# Editing a minibinder against chorismate mutase

A lone tryptophan marks this site on a Halomonadaceae chorismate mutase, sitting near the end of a helix just before a short loop. The binder facing it has 82 residues. All structures and binding effects described here are computed predictions, not measurements.

Target: MSLRKTLPIHSGRWLAIALALLLAGCQMQPPEPPDEDKAAIDRMLGLIDERLDVAPLVAQSKWNSGAPIEAPEREAQILDQVAEDAEAAGVDEDFARRFFEKQFEASKQIQRRLHHQWLQEGRSTFADPPDLAEEVRPVLDRLTPQLIEALADIQRIAEVEGAGRYLERRATELIQDDFDGEPRDVSIQPLVERLTP

Starting binder: QETLDEFAERIRERMREFDASGPDTPERYAEYAEWRRREFRRFAAENPDTTLDDLGRAFGIFPGAVSDLDELFEAYEDLLLI

In silico complex, binder last:
Amino acid sequence: MSLRKTLPIHSGRWLAIALALLLAGCQMQPPEPPDEDKAAIDRMLGLIDERLDVAPLVAQSKWNSGAPIEAPEREAQILDQVAEDAEAAGVDEDFARRFFEKQFEASKQIQRRLHHQWLQEGRSTFADPPDLAEEVRPVLDRLTPQLIEALADIQRIAEVEGAGRYLERRATELIQDDFDGEPRDVSIQPLVERLTP
Amino acid sequence: QETLDEFAERIRERMREFDASGPDTPERYAEYAEWRRREFRRFAAENPDTTLDDLGRAFGIFPGAVSDLDELFEAYEDLLLI
């Protein structure tokens, strides 16, 4: 029973093969976008996070007011205005419309989950609900043109190799999500579709 | 006779049932909105001492200078944020 038969000739080759695989792995790393394109992506994700952050406030107000979470006529009016503003900014209208549809969908998912939780808890009305006109509408009004401007940047970098992969990774870091990642994933979907992996 | 608090809770409960079931179509939400307007008009007619301020506050609506139910409904709809 000699250990010498199991080691001598192939030990150096296995080390060389392992080293070659490590080096090949390093050379196979996917490309990343330039720093200025990363900054544009991070800014978009920060704006999405800020918009989703108002959804709990809207949910509290609707819990008290009996307003439905869905507002299809108002949503359509906003989407028409967004499409008009996107065209004026040089952003593809269908891209902008689909992006805002997903912002609405993500917001409504958060609101429905909170209402479901509060129903299960037997929660009564909030004693001091947010004032949507003073606390939320100005935020949404500011964010909308900023989001359209950020869409123009995303549209410009659509062909940058690795941009889509970078965005997906950074979304998990920059968009806070207490709901199993589903609202976050919905909110970025049009960007993932547009950008090059 | 239904109190303001009982009315407000009945509307909220109906909204929660509505959100929990059925398709998310514009027609369905228009039917809910029209039902809600009818209920508000009925309650106001049956309770003439209830002010628009009281009615708004029961639903967390801060109506300001509204002069009739139609203005209250407009204030309500202006706050349907997404």
């Amino acid at each position: 029973m000699s250990l010498r038969k199991t080691l001598p000739i192939h030990s150096g080759r296995w080390l060389a093969i392992a080293l070659a695989l490590l080096l090949a792995g390093c050379q196979m790393q996917p490309p990343e976008p330039p720093d200025e394109d990363k900054a544009a992506i991070d800014r978009m994700l920060g704006l999405i996070d800020e918009r989703l952050d108002v959804a709990p406030l809207v949910a509290q107000s609707k819990w008290n007011s009996g307003a439905p979470i869905e507002a299809p006529e108002r949503e359509a009016q906003i989407l028409d205005q967004v499409a008009e503003d996107a065209e004026a900014a040089g952003v593809d209208e269908d891209f902008a419309r689909r992006f805002f549809e997903k912002q609405f969908e993500a917001s409504k998912q958060i609101q429905r989950r909170l209402h479901h939780q509060w129903l299960q808890e037997g929660r009564s009305t909030f004693a001091d609900p947010p004032d949507l006109a003073e606390e939320v509408r100005p935020v949404l009004d500011r964010l909308t043109p900023q989001l359209i401007e950020a869409l123009a940047d995303i549209q410009r970098i659509a062909e940058v190799e690795g941009a889509g992969r970078y965005l997906e990774r950074r979304a998990t870091e920059l968009i806070q999500d207490d709901f199993d990642g589903e609202p976050r994933d919905v909110s970025i979907q049009p960007l993932v579709e547009r950008l090059t992996p | 006779q239904e109190t303001l608090d009982e009315f407000a809770e009945r509307i909220r409960e109906r909204m929660r049932e509505f959100d929990a079931s059925g398709p998310d179509t514009p027609e369905r939400y228009a039917e809910y909105a029209e039902w809600r307007r009818r209920e508000f008009r009925r309650f106001a007619a049956e309770n003439p001492d209830t002010t628009l301020d009281d009615l708004g506050r029961a639903f967390g609506i801060f109506p300001g200078a509204v002069s009739d139910l139609d203005e209250l409904f407009e204030a309500y709809e202006d706050l349907l944020l997404i």

## The first helix and the target's tryptophan

Round 1 puts arginine in place of Met15, in the binder's first helix. Predicted binding deteriorates sharply. Methionine rests against target Gly66 and Pro68, while the variant cannot be placed reliably on the target. A charge may be hard to accommodate there in this design, but no new contacts are available to check that. Met15 stays.

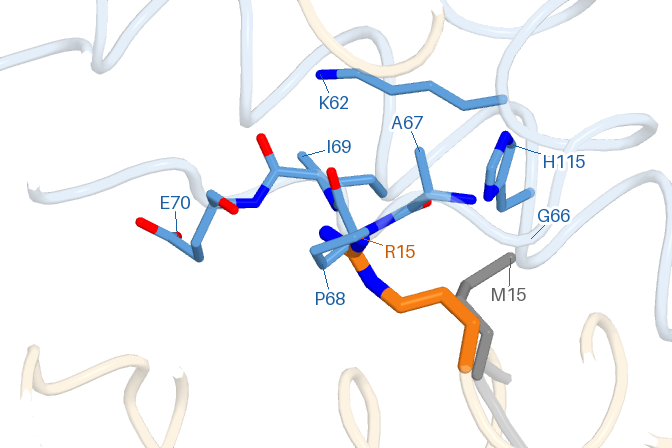
Arginine in place of Met15, overlaid on the earlier pose near target Gly66 and Pro68, with the old side chain gray, the new one orange and target residues blue. These views use one predicted model apiece and draw its polar contacts as dashes; some don't hold up in repeat predictions, and the text doesn't count them.

Round 2 puts methionine in place of neighboring Arg16. The takeaway is that predicted binding improves. Arginine lies against target Trp63 and hydrogen-bonds to its backbone, whereas methionine meets target His115 and Leu119. Binder Arg12 leaves target Asn64 and Thr125 to take over both Trp63 contacts. The gain plausibly comes from adding nonpolar packing while the tryptophan remains engaged. This becomes the best design so far.

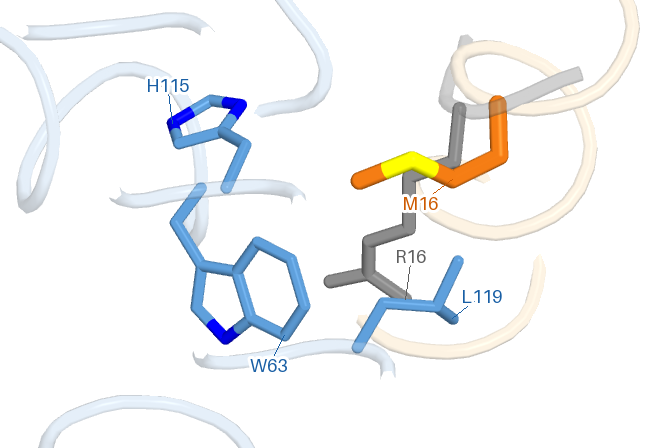
Methionine in place of Arg16, with target Trp63, His115 and Leu119.

## The target's proline stretch and the binder's tail

Round 3 tries glutamine in place of Tyr29, in the second helix. Relative to the best design so far, it is predicted to strongly disfavor complex formation. Tyrosine spans target Pro68, Glu70 and Pro72, but glutamine reaches only Pro72, and binder Arg36 also loses hold of target Ser65. A flexible polar amide probably covers the proline rings poorly. Tyr29 stays.

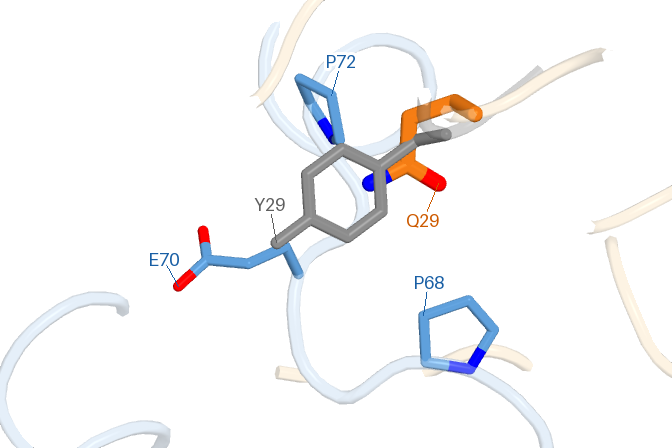
Glutamine in place of Tyr29, with target Pro68, Glu70 and Pro72.

Round 4 combines isoleucine in place of Asp24, in the loop after the first helix, with glutamate in place of Leu81, in the tail. With both applied, binding is expected to go up. Isoleucine removes a negative charge beside target Glu70 and packs against that residue and Pro72. Leu81 touches target Val136, Arg137 and Leu140. Glutamate instead forms a salt bridge with Arg137, contacts Val58 and Leu140, and hydrogen-bonds through its backbone to target Lys62. Both edits suit the local charge, so either could be responsible. Both carry forward.

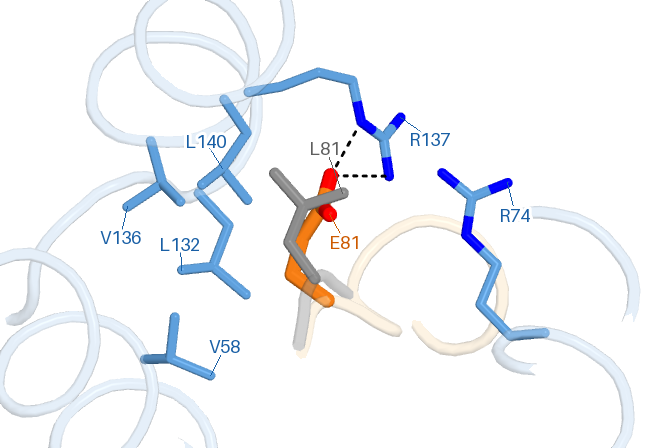
Glutamate in place of Leu81, with target Val58, Val136, Arg137 and Leu140.

Round 5 puts tyrosine in place of Arg36, in the second helix. This renders the modelled binder much less sticky toward the target. Tyrosine preserves the hydrogen bond to the backbone of target Ser65 and adds contact with Gly66. Elsewhere, binder Tyr29, Leu80 and Ile82 lose contacts with target Ala71, Arg74 and Lys108, respectively. The bulky ring may shift how the whole binder sits. Arg36 stays.

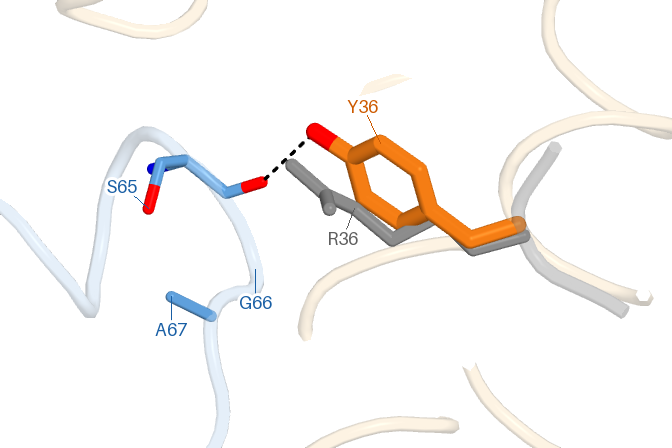
Tyrosine in place of Arg36, with target Ser65, Gly66 and Ala67.

Round 6 pairs methionine in place of Asp19, in the first helix, with lysine in place of Leu80, in the tail. Computed binding deteriorates greatly. Beforehand, Asp19 only grazes target Pro68, Ile69 and Glu70, and the Leu80 backbone hydrogen-bonds to target Arg74. The variant yields no dependable arrangement. Repulsion between lysine and Arg74 is possible, though neither edit is tested alone. Both are dropped.

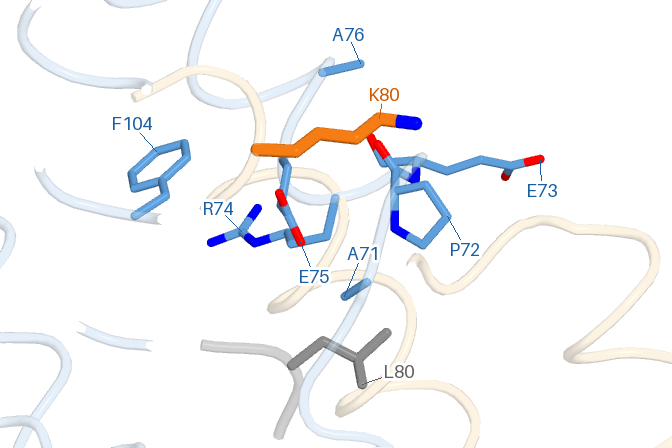
Lysine in place of Leu80, overlaid on the earlier pose near target Ala71, Arg74 and Glu75.

Round 7 tries tyrosine in place of Asp19 and alanine in place of Glu81. The upshot is much weaker predicted binding. Tyrosine gains hydrogen bonds to target Glu70 and the Ile69 backbone. Alanine touches target Arg74 but gives up the Arg137 salt bridge, the Lys62 bond and the packing against Val58 and Leu140. Binder Met15, Met16 and Ile24 also shed contacts, although Asp78 gains a salt bridge to target Arg74. Losing glutamate is a plausible cause, but tyrosine may contribute. Neither edit is kept.

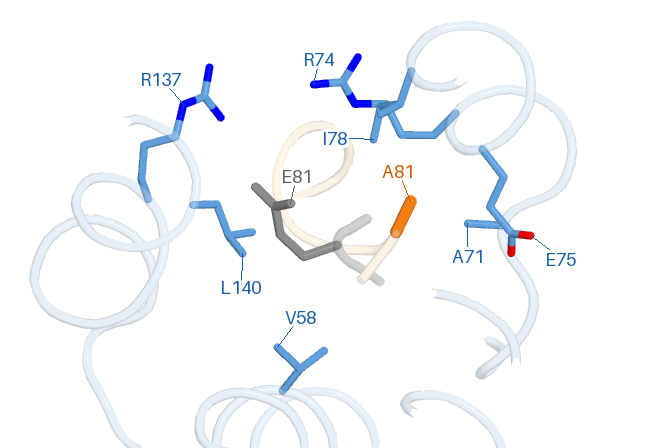
Alanine in place of Glu81, with target Val58, Arg74, Arg137 and Leu140.

Round 8 puts leucine in place of Tyr29. Against the best design so far, modelled complex formation seems about unchanged. Leucine loses target Ala71 but still covers Pro68 and Pro72. Some nearby proline packing lapses, while binder Arg36 gains a bond to the target Gly66 backbone. Set beside glutamine, this suggests that reaching both prolines matters more than having an aromatic ring. Tyr29 stays.

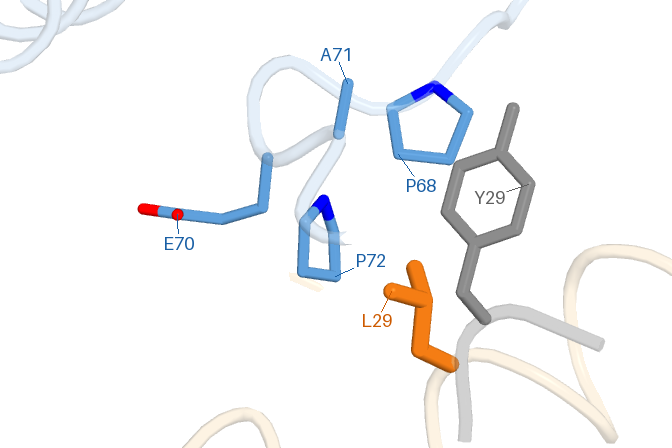
Leucine in place of Tyr29, with target Pro68, Glu70, Ala71 and Pro72.

## The third and fourth helices

Round 9 puts glycine in place of Phe59 and glutamine in place of Gly60, where the third helix ends. With these applied, binding is expected to drop steeply. Phe59 lies against target Ser65, and Gly60 just brushes target Asn64 and Pro129. The variant's placement is too uncertain to read. Removing the ring could cost packing, and moving the glycine could disturb the turn out of the helix. Both edits are dropped.

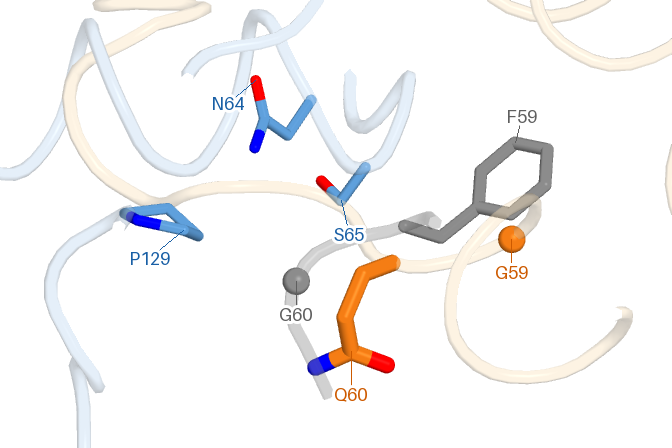
Glycine in place of Phe59 and glutamine in place of Gly60, overlaid on the earlier pose near target Asn64, Ser65 and Pro129.

Round 10 combines valine in place of Ile11, in the first helix, with tyrosine in place of Leu79, in the fourth. The binder is predicted to be about as sticky as before. Position 11 remains at the fringe near target Gly66, and position 79 trades target Leu132 for Ala133, apparently an even exchange. Neither edit carries forward.

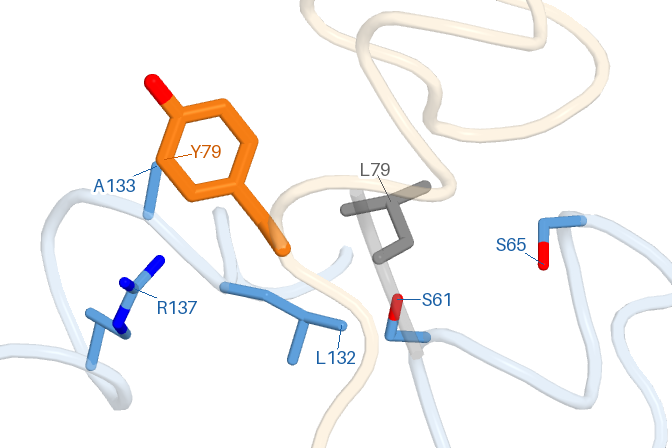
Tyrosine in place of Leu79, with target Leu132, Ala133 and Arg137.

## Facing the target's glycine and proline loop

Round 11 brings back arginine in place of Met15, now with histidine in place of Tyr29. Predicted binding remains comparable. Arginine keeps methionine's contacts with target Gly66 and Pro68 and adds hydrogen bonds to His115 and the Ala67 backbone. Histidine retains target Pro68, Ala71 and Pro72 and bonds to the Glu70 backbone, again consistent with a need to cover both prolines. Arginine is thus tolerated here, unlike in round 1, perhaps because of histidine or the edits adopted since. The pair is not kept.

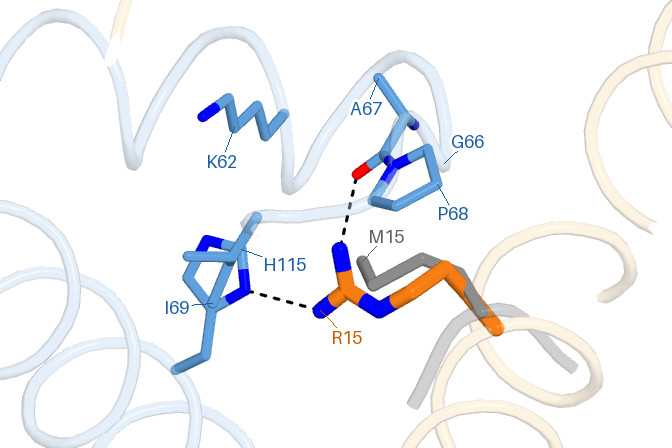
Arginine in place of Met15, with target Gly66, Ala67, Pro68 and His115.

Round 12 tries histidine in place of Met15, alone. The takeaway is a large loss of predicted binding. Methionine contacts target Gly66 and Pro68, but no trustworthy complex emerges with histidine. Its shorter, rigid side chain may be unable to follow the loop as methionine, and sometimes arginine, can. Met15 stays.

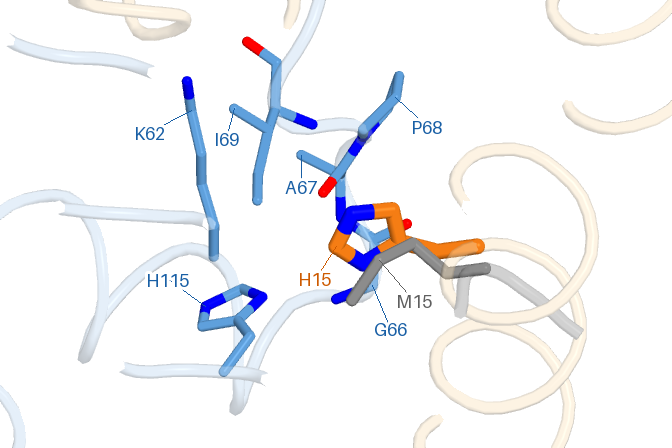
Histidine in place of Met15, overlaid on the earlier pose near target Gly66, Pro68 and His115.

## The rim and the backbone hydrogen bonds

Round 13 puts lysine in place of Ala58, in the third helix. Relative to the best design so far, it is predicted to favor complex formation. Alanine scarcely reaches target Asn64 and Thr125, whereas lysine packs against Thr125. No salt bridge appears, so length may matter more than charge. Other shifts could contribute: binder Arg36 gains a bond to the target Gly66 backbone, and binder Met15 trades target Pro68 for His115. The edit carries forward.

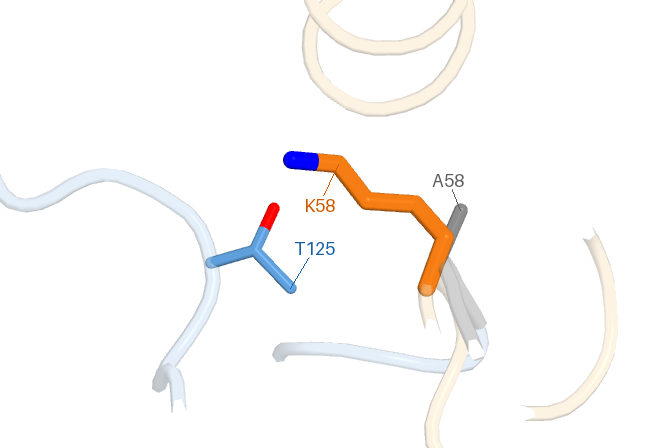
Lysine in place of Ala58, with target Thr125.

Round 14 pairs isoleucine in place of loop residue Thr25 with leucine in place of Tyr32, in the second helix. With both applied, computed binding goes far down. Position 25 stays marginal to target Pro72. Leucine keeps tyrosine's contact with target Pro68 but has no hydroxyl to bond with the Gly66 backbone. That loss is a likely contributor, though the edits are not separated and first-helix contacts also rearrange. Both are dropped.

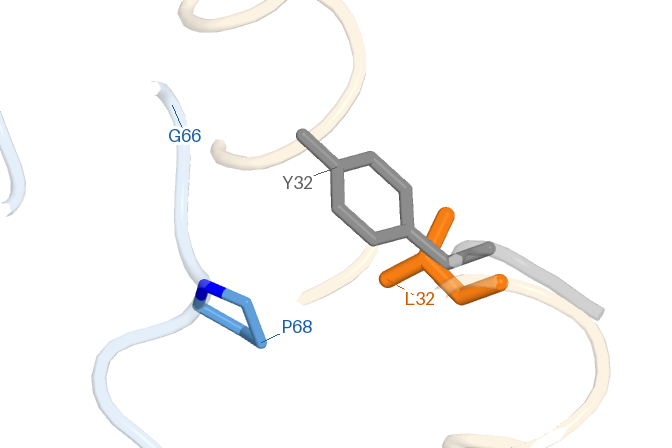
Leucine in place of Tyr32, with target Gly66 and Pro68.

Round 15 puts glutamate in place of Asp78, in the fourth helix. This leaves the modelled binder roughly as sticky as before. Its backbone still bonds to target Arg137 and now also to Arg74. Since these are main-chain contacts and the charge is conserved, the extra length probably matters little. Asp78 stays.

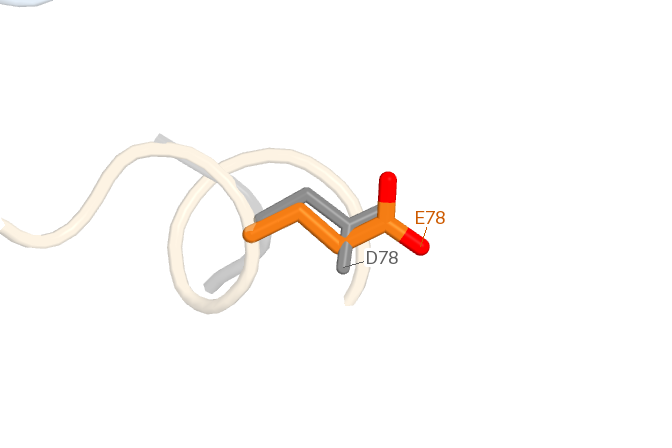
Glutamate in place of Asp78 on the binder.

## The whole interface

The best design overall comes from round 13 and carries Met16, Ile24, Lys58 and Glu81. Its predicted binding is far better than that of the starting binder, and its interface is modelled with confidence.

Final binder: QETLDEFAERIRERMMEFDASGPITPERYAEYAEWRRREFRRFAAENPDTTLDDLGRKFGIFPGAVSDLDELFEAYEDLLEI

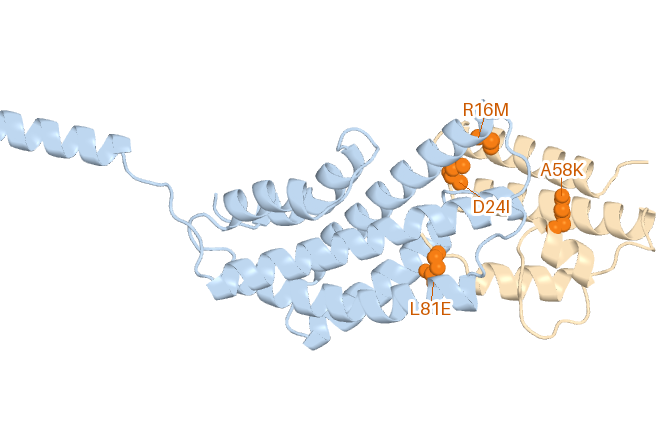
The final complex, with the target pale blue, the binder pale orange and side chains that differ from the start as orange spheres.

The predictions favor a binder that covers the target's nonpolar patches and hydrogen-bonds to its loop backbone. Flexible methionines suit binder positions 15 and 16, around target Gly66, Trp63, His115 and Leu119. Position 29 does best spanning target Pro68 and Pro72, as tyrosine, leucine and histidine do. Binder Tyr32 and Arg36 supply bonds to the loop, Phe59 and the unedited Tyr76 hold target Ser65, and a long side chain at 58 reaches target Thr125. A nonpolar residue at 24, beside target Glu70, and an acid at 81, facing target Arg137, are favored as a pair.

The predictions disfavor histidine at binder position 15, glutamine at 29 and tyrosine at 36, while arginine at 15 depends on its context. Evidence from paired edits also argues, less firmly, against removing Tyr32, Phe59 or Glu81, or placing lysine at 80 beside target Arg74.